Tuning a nanobody against a DUF4242 protein

The surface covered here belongs to a DUF4242 domain-containing protein from Gammaproteobacteria. It consists mainly of a helix face and neighboring loops, with a mix of charged, polar and nonpolar side chains. The binder is a 123-residue nanobody. All structures and binding outcomes below are computed predictions, not measurements.

Target sequence: MPMYVIEREVPGAHELTAEQLQEASRQSNAVRNELGSADLQWMHSYISEDKIYCVYIAKDTDIIQEHSRCLDIPISRVCRVGSVTNPTTGGA

Starting nanobody: EVQLVESGGGLVQPGGSLRLSCAASGFTFSNKYMSWVRQAPGKGLEWVAVISEDGGFIDYVDSVKGRFTISRDNAKKSLYLQMNSLRAEDTAVYYCARGPHVLLRRGRAFAVRGQGTLVTVSS

Modelled complex:
Amino acid sequence: MPMYVIEREVPGAHELTAEQLQEASRQSNAVRNELGSADLQWMHSYISEDKIYCVYIAKDTDIIQEHSRCLDIPISRVCRVGSVTNPTTGGA
Amino acid sequence: EVQLVESGGGLVQPGGSLRLSCAASGFTFSNKYMSWVRQAPGKGLEWVAVISEDGGFIDYVDSVKGRFTISRDNAKKSLYLQMNSLRAEDTAVYYCARGPHVLLRRGRAFAVRGQGTLVTVSS
Repeated sequence: MPMYVIEREVPGAHELTAEQLQEASRQSNAVRNELGSADLQWMHSYISEDKIYCVYIAKDTDIIQEHSRCLDIPISRVCRVGSVTNPTTGGA
Repeated sequence: EVQLVESGGGLVQPGGSLRLSCAASGFTFSNKYMSWVRQAPGKGLEWVAVISEDGGFIDYVDSVKGRFTISRDNAKKSLYLQMNSLRAEDTAVYYCARGPHVLLRRGRAFAVRGQGTLVTVSS
């Protein structure tokens, strides 16, 4: 299944507490289970100052959009991942 | 069509109690955060309380902590607010609203809300 990077505008995201992030993660998992977790796999998320970047493996972009609709959290951008590189790709 | 219908408002004396109800239809109630918001005469909307879809996360504005209790019944698609020890400053129109999600701390956009129920706390 393809990999996607999702961008979400979340003003003040860097101020979210561990409790708030734990609750958001629980709700994300609950919605993935409802939609079919085999078809939407959450890898991890990066929480920046005012933006959250979520990395999914998903059957298509439709299930990603439905997941966000169920959560009532808008997506600002959906990017399909072509390649992943790291220092080992260059022989490090 | 999404509908939220509030009820249970009325006139009550300071120190009294009221229980507000909200009947929801037109969406999957059991997977949405729900909130109570209020608008005092001549004021803007104030968020009062929020409850997660399973009731595991609840939060209140400081001015109502210990006096108000939010609850929900997913089988009945209903949201409740038990208001005890009411004060004159609690006088407002109370609205049932969908959201906001815990991540949306500043953007409390309550576009999906009912018509409201009036609570008047007066001697």

Numbering runs sequentially along each chain, without an antibody scheme. Each candidate mutates the parent sequence, meaning the best nanobody so far.

The first candidate combines E53F in CDR2 with V102Y, L104H and R105Q in CDR3. The starting nanobody has no reliable placement on the target, so its contacts are unknown. True or false: these mutations would cost it some binding. True, predicted binding falls, though with neither design reliably placed, the cause is unclear.

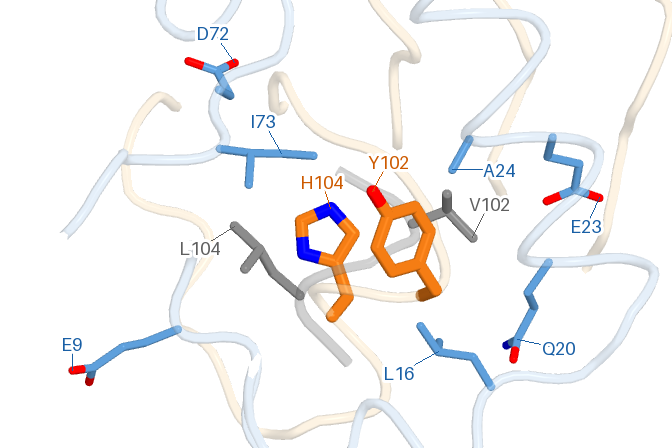
V102Y and L104H near target L16, Q20, E23 and I73, with old side chains gray, new ones orange and target residues blue. Dashes in these pictures mark polar contacts in a single prediction; the text counts only contacts that most of the models share.

Might a candidate with Y33N in CDR1 and F57T in CDR2 bind more poorly? Yes, poorer binding is expected. Two aromatic rings give way to small polar groups, but the placement remains too uncertain to explain the loss.

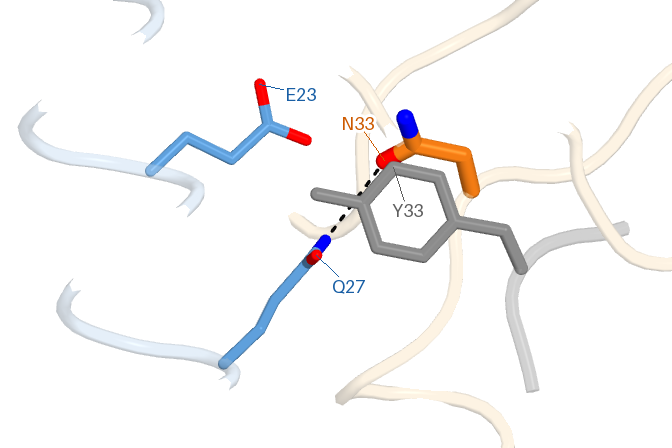
Y33N beside target E23 and Q27.

What does G107I, replacing a CDR3 glycine with no known contacts, do to binding? It enhances predicted binding and enters the parent sequence. The nanobody now has a credible pose, with I107 against target P11. Isoleucine may help by adding nonpolar surface and restricting a flexible loop.

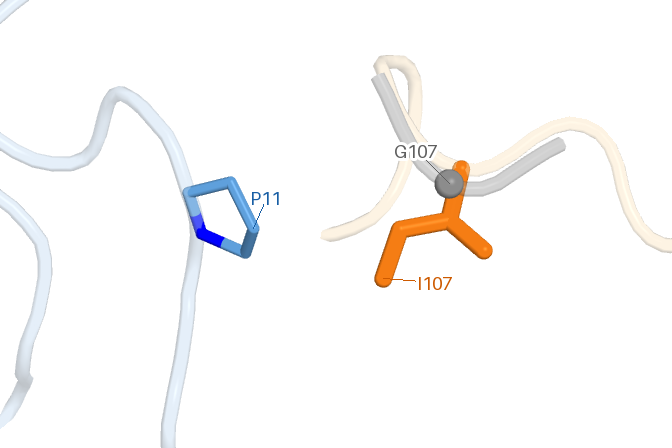
G107I beside target P11.

In CDR1, N31 hydrogen bonds to target E34 and the Q27 backbone. In CDR3, R106 touches target G12 and forms a salt bridge with E15. Do N31K and R106L weaken or strengthen binding? They strengthen it in the model, and both are kept. K31 forms a salt bridge with target E34, L106 rests on target P11, and binder R105 gains a hydrogen bond to the target's G12 backbone. Either mutation could be responsible.

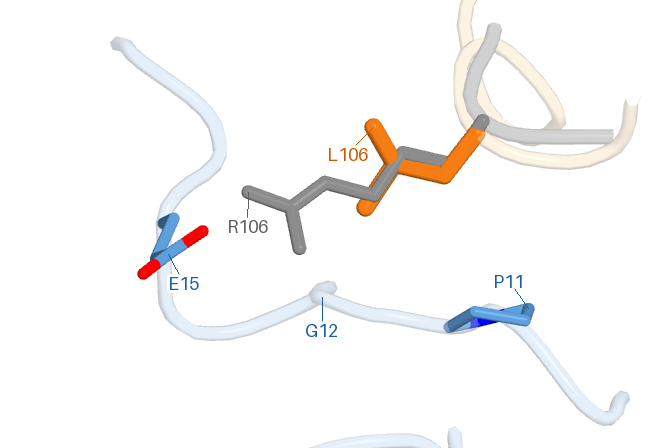
R106L with target P11, G12 and E15.

Binder Y33 lies against target E23 and Q27, hydrogen bonding to E23, while binder E53 pairs with target R26 but sits near the like-charged E23. Do Y33K and E53Y raise, lower or preserve binding? They sharply lower predicted binding, and the pose becomes uncertain. Losing both the ring and the salt bridge probably outweighs any relief of repulsion.

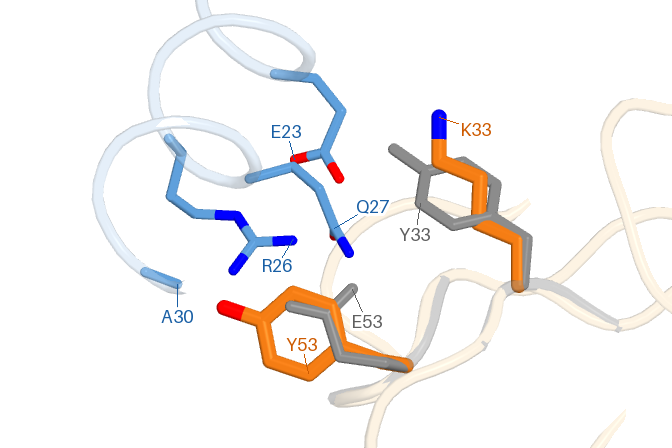
Y33K and E53Y overlaid on the parent's pose, with target E23, R26 and Q27.

In CDR3, H101 contacts target A24 and I73, while R108 has no consistent partner. Is H101G with R108L a neutral change? No, it is predicted to be beneficial, and both carry forward. G101 only grazes target Q27, and L108 finds no lasting contact. Elsewhere, binder Y33, P100 and L106 gain contacts with target R26, I73 and V10 respectively. Binder E53 no longer crowds target E23, though binder L103 leaves target A24 and I52. Perhaps the loop settles into a better fit.

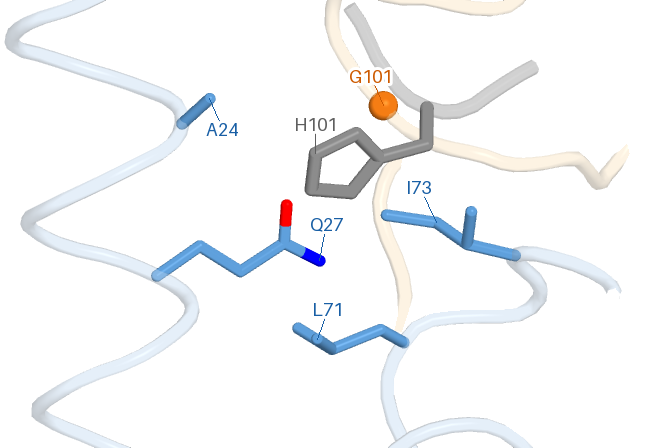
H101G among target A24, Q27, L71 and I73.

At the base of CDR3, R98 forms a salt bridge with target D72, and farther along I107 now touches target V10. True or false: R98H with I107Y would cost some binding. True, and the predicted loss is large. Y107 reaches target V10 and P74 and hydrogen bonds to the E9 backbone, but H98 hardly meets D72. The lost charge pair may matter more than those gains.

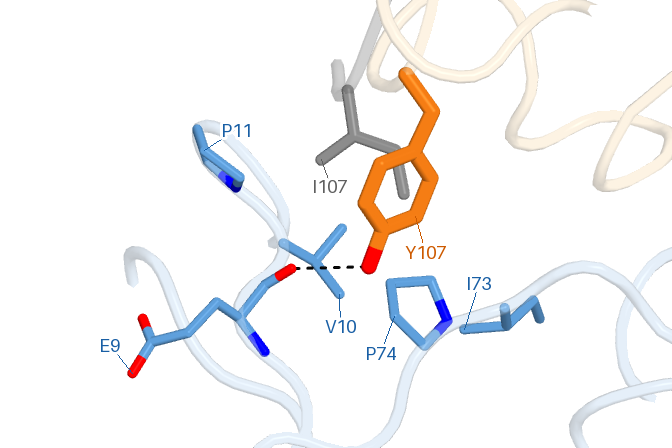
I107Y with target E9, V10 and P74.

Binder Y33 now hydrogen bonds to target E23 and R26, whereas CDR3's L104, R105 and A109 lack regular partners. Might Y33F, L104A, R105P and A109Y together give poorer binding? No, binding should improve, and all four join the parent sequence. F33 keeps the ring against target E23 and Q27 without the hydrogen bonds. Y109 covers target D72 and P74 as binder F110 leaves P74, while A104 and P105 stay unengaged. Binder K31 and R98 add packing against their acidic partners, although E53 again nears target E23. The new tyrosine is a plausible contributor, but its effect is not isolated.

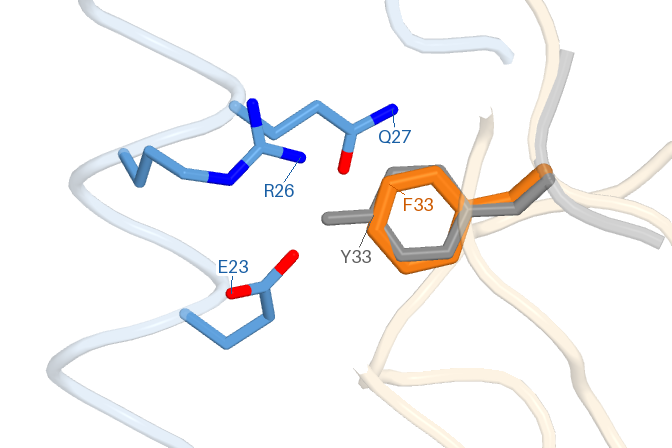
Y33F with target E23, R26 and Q27.

Binder L106 sits against target V10 and L16, and Y109 against target D72 and P74. What do L106G and Y109A do to binding? They severely impair it in the prediction. G106 just brushes target P11 and A109 loses hold, though binder F110 returns to target P74. Stripping packing from two target loops is the likely cost.

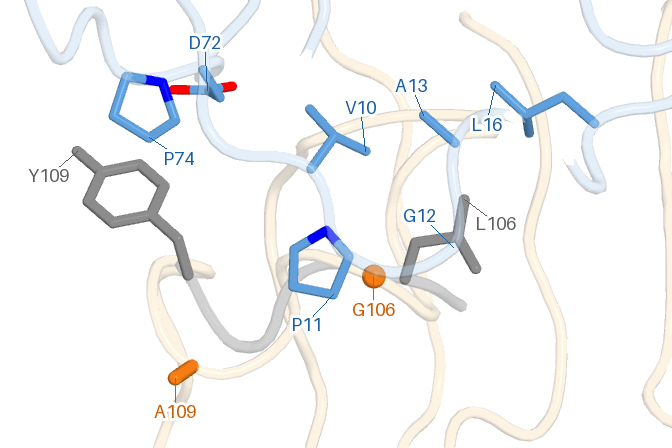
L106G and Y109A with target V10, L16, D72 and P74.

Binder S52 in CDR2 skims target E23, and binder V102 nestles against Q20, E23 and A24 on the target helix. Do S52D and V102Q weaken or strengthen binding? They greatly weaken modelled binding, leaving no dependable pose. Aspartate could repel E23, and glutamine may fit poorly where compact valine sits.

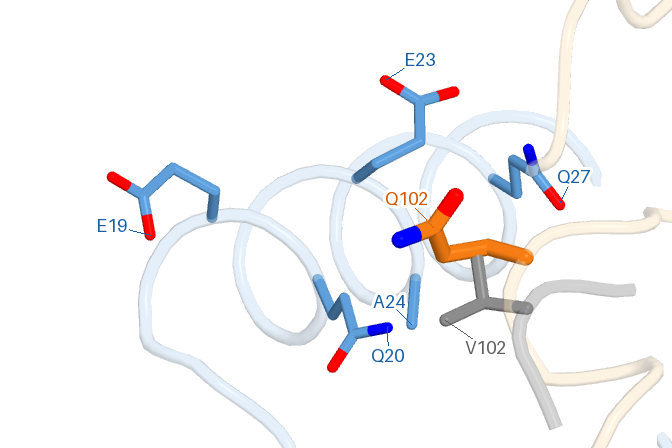
V102Q with target Q20, E23 and A24.

Binder L106 and Y109 still rest on the two target loops. Do L106R and Y109A raise, lower or preserve binding? They roughly preserve predicted binding, and the parent sequence stays. A109 again loses contact, but R106 lies along target V10, P11, G12 and L16, hydrogen bonds to the P11 and G12 backbones, and pairs with E15. Only position 106 separates this from the L106G/Y109A candidate, so arginine outperforms glycine here, perhaps making up for the missing tyrosine.

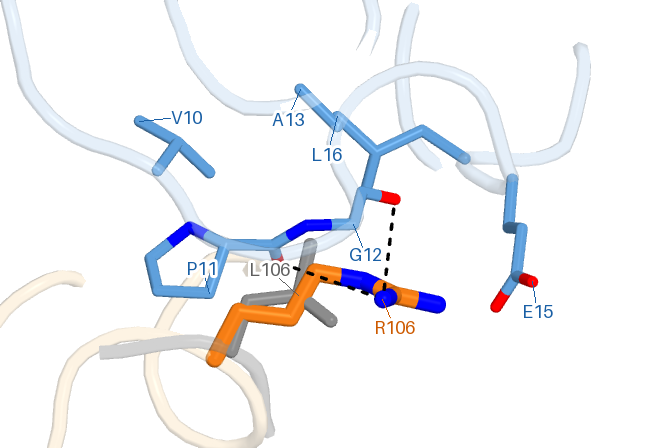
L106R with target V10, P11, G12, E15 and L16.

Binder F33 leans on target E23 and Q27, and binder F57 on target E19 and E23. Is F33M with F57W neutral? No, it is predicted to be very detrimental. The nanobody shifts, putting M33 on target V31 and W57 on target R26, Q27 and A30. Binder W47 and V50 gain contacts, but K31 and K32 lose their links to target E34 and C70, and binder E53 approaches the like-charged E34. The two phenylalanines may help set the nanobody's position along the helix.

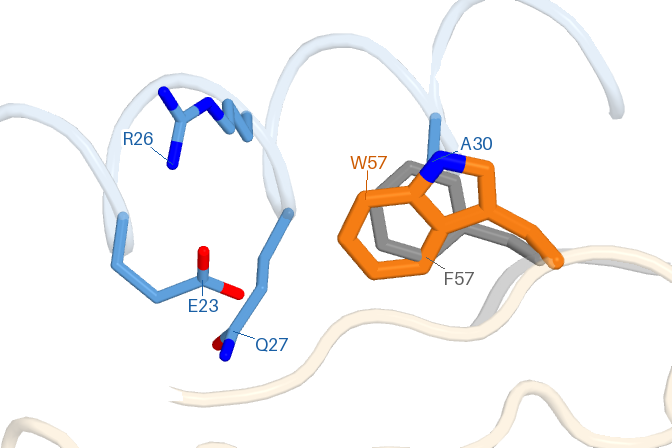
F57W with target R26, Q27 and A30, the parent overlaid on the candidate's pose.

Binder F57 and V102 contact the target helix, L103 touches target V10, L16 and I73, and I107 also meets V10. True or false: F57R, V102L, L103F and I107M would cost some binding. True, much of the predicted binding is lost. With no trustworthy pose, contacts cannot say why, though larger nonpolar side chains may overcrowd the site.

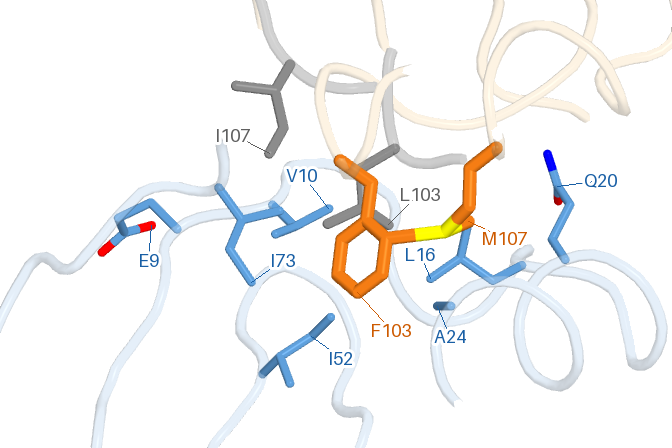
L103F and I107M with target V10, L16 and I73.

In CDR3, P100 lightly touches target L71, D72 and I73, while L106 covers target V10 and L16. Might P100K with L106G bind more poorly? Yes, far poorer binding is expected, and no clear pose emerges. Removing proline and adding glycine could loosen the loop, on top of losing the leucine's packing.

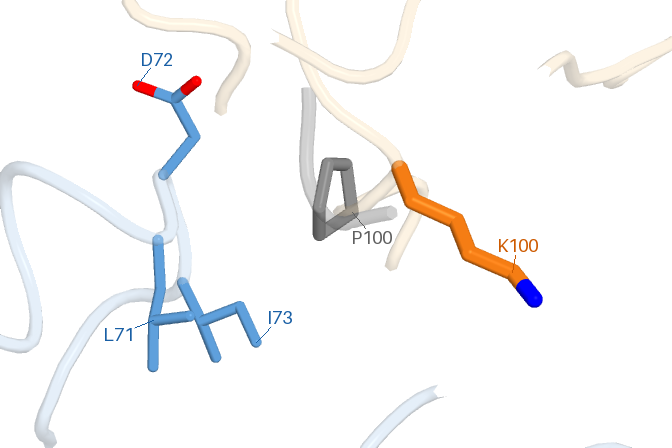
P100K overlaid on the parent's pose, near target L71, D72 and I73.

Binder R98 and Y109 both press against target D72, with R98 supplying a salt bridge. What do R98N and Y109I do to binding? They strongly impair computed binding. N98 scarcely reaches D72, and I109 retains only target P74, suggesting that the hold on this aspartate matters.

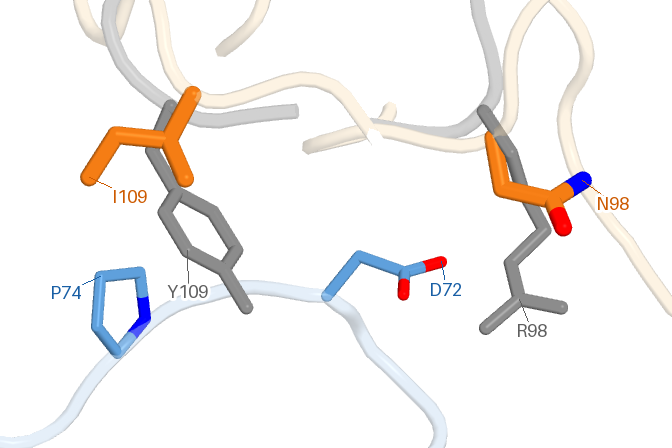
R98N and Y109I with target D72 and P74.

Binder R98 pairs with target D72, and L106 lies on target V10 and L16. Do R98K and L106I weaken or strengthen binding? They weaken it greatly in the model. K98 keeps the salt bridge, but neither it nor binder Y109 stays packed against D72. I106 trades target V10 for G12 while keeping L16. Shape seems to matter even when charge and hydrophobicity are conserved.

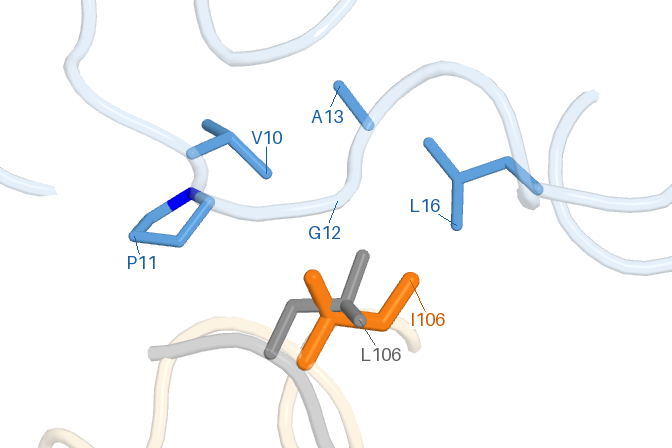
L106I with target V10, G12 and L16.

Binder F57 rests on target E19 and E23, and Y109 on target D72 and P74. Do F57K and Y109L raise, lower or preserve binding? They lower predicted binding steeply, and the placement becomes unreliable. Lysine might seem suited to two glutamates, but losing both broad rings may cost more than its charge returns.

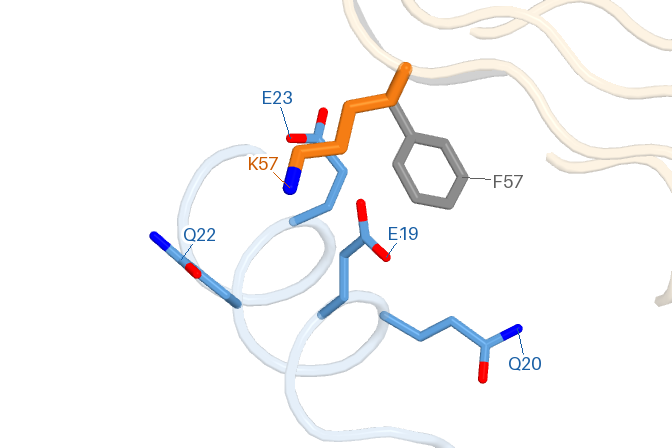
F57K overlaid on the parent's pose, near target E19 and E23.

The best design overall is the eighth candidate, carrying N31K, Y33F, H101G, L104A, R105P, R106L, G107I, R108L and A109Y. It is predicted to bind far better than the start, with a confidently modelled interface.

Final sequence: EVQLVESGGGLVQPGGSLRLSCAASGFTFSKKFMSWVRQAPGKGLEWVAVISEDGGFIDYVDSVKGRFTISRDNAKKSLYLQMNSLRAEDTAVYYCARGPGVLAPLILYFAVRGQGTLVTVSS

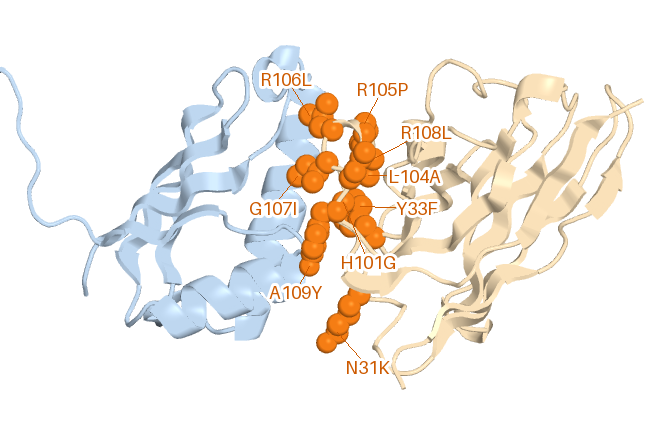
The final complex, with the target pale blue, the binder pale orange and side chains that differ from the start as orange spheres.

For this target, the predictions favor close nonpolar packing flanked by charge pairs. Binder F33, F57 and compact V102 cover the target helix from E19 to Q27. Aliphatic L103, L106 and I107 in CDR3 gather around target V10 and L16, with arginine a possible alternative at 106. Binder K31 pairs with target E34, and binder E53 with target R26. Target D72 takes salt bridges from binder K32 and R98, plus packing from the Y109 ring and A111.

The predictions disfavor candidates that replace R98, put glycine at 106, enlarge V102, or swap the rings at 33 and 57 for polar or charged groups. Those mutations all come with others, so each warning is an inference from a recurring pattern.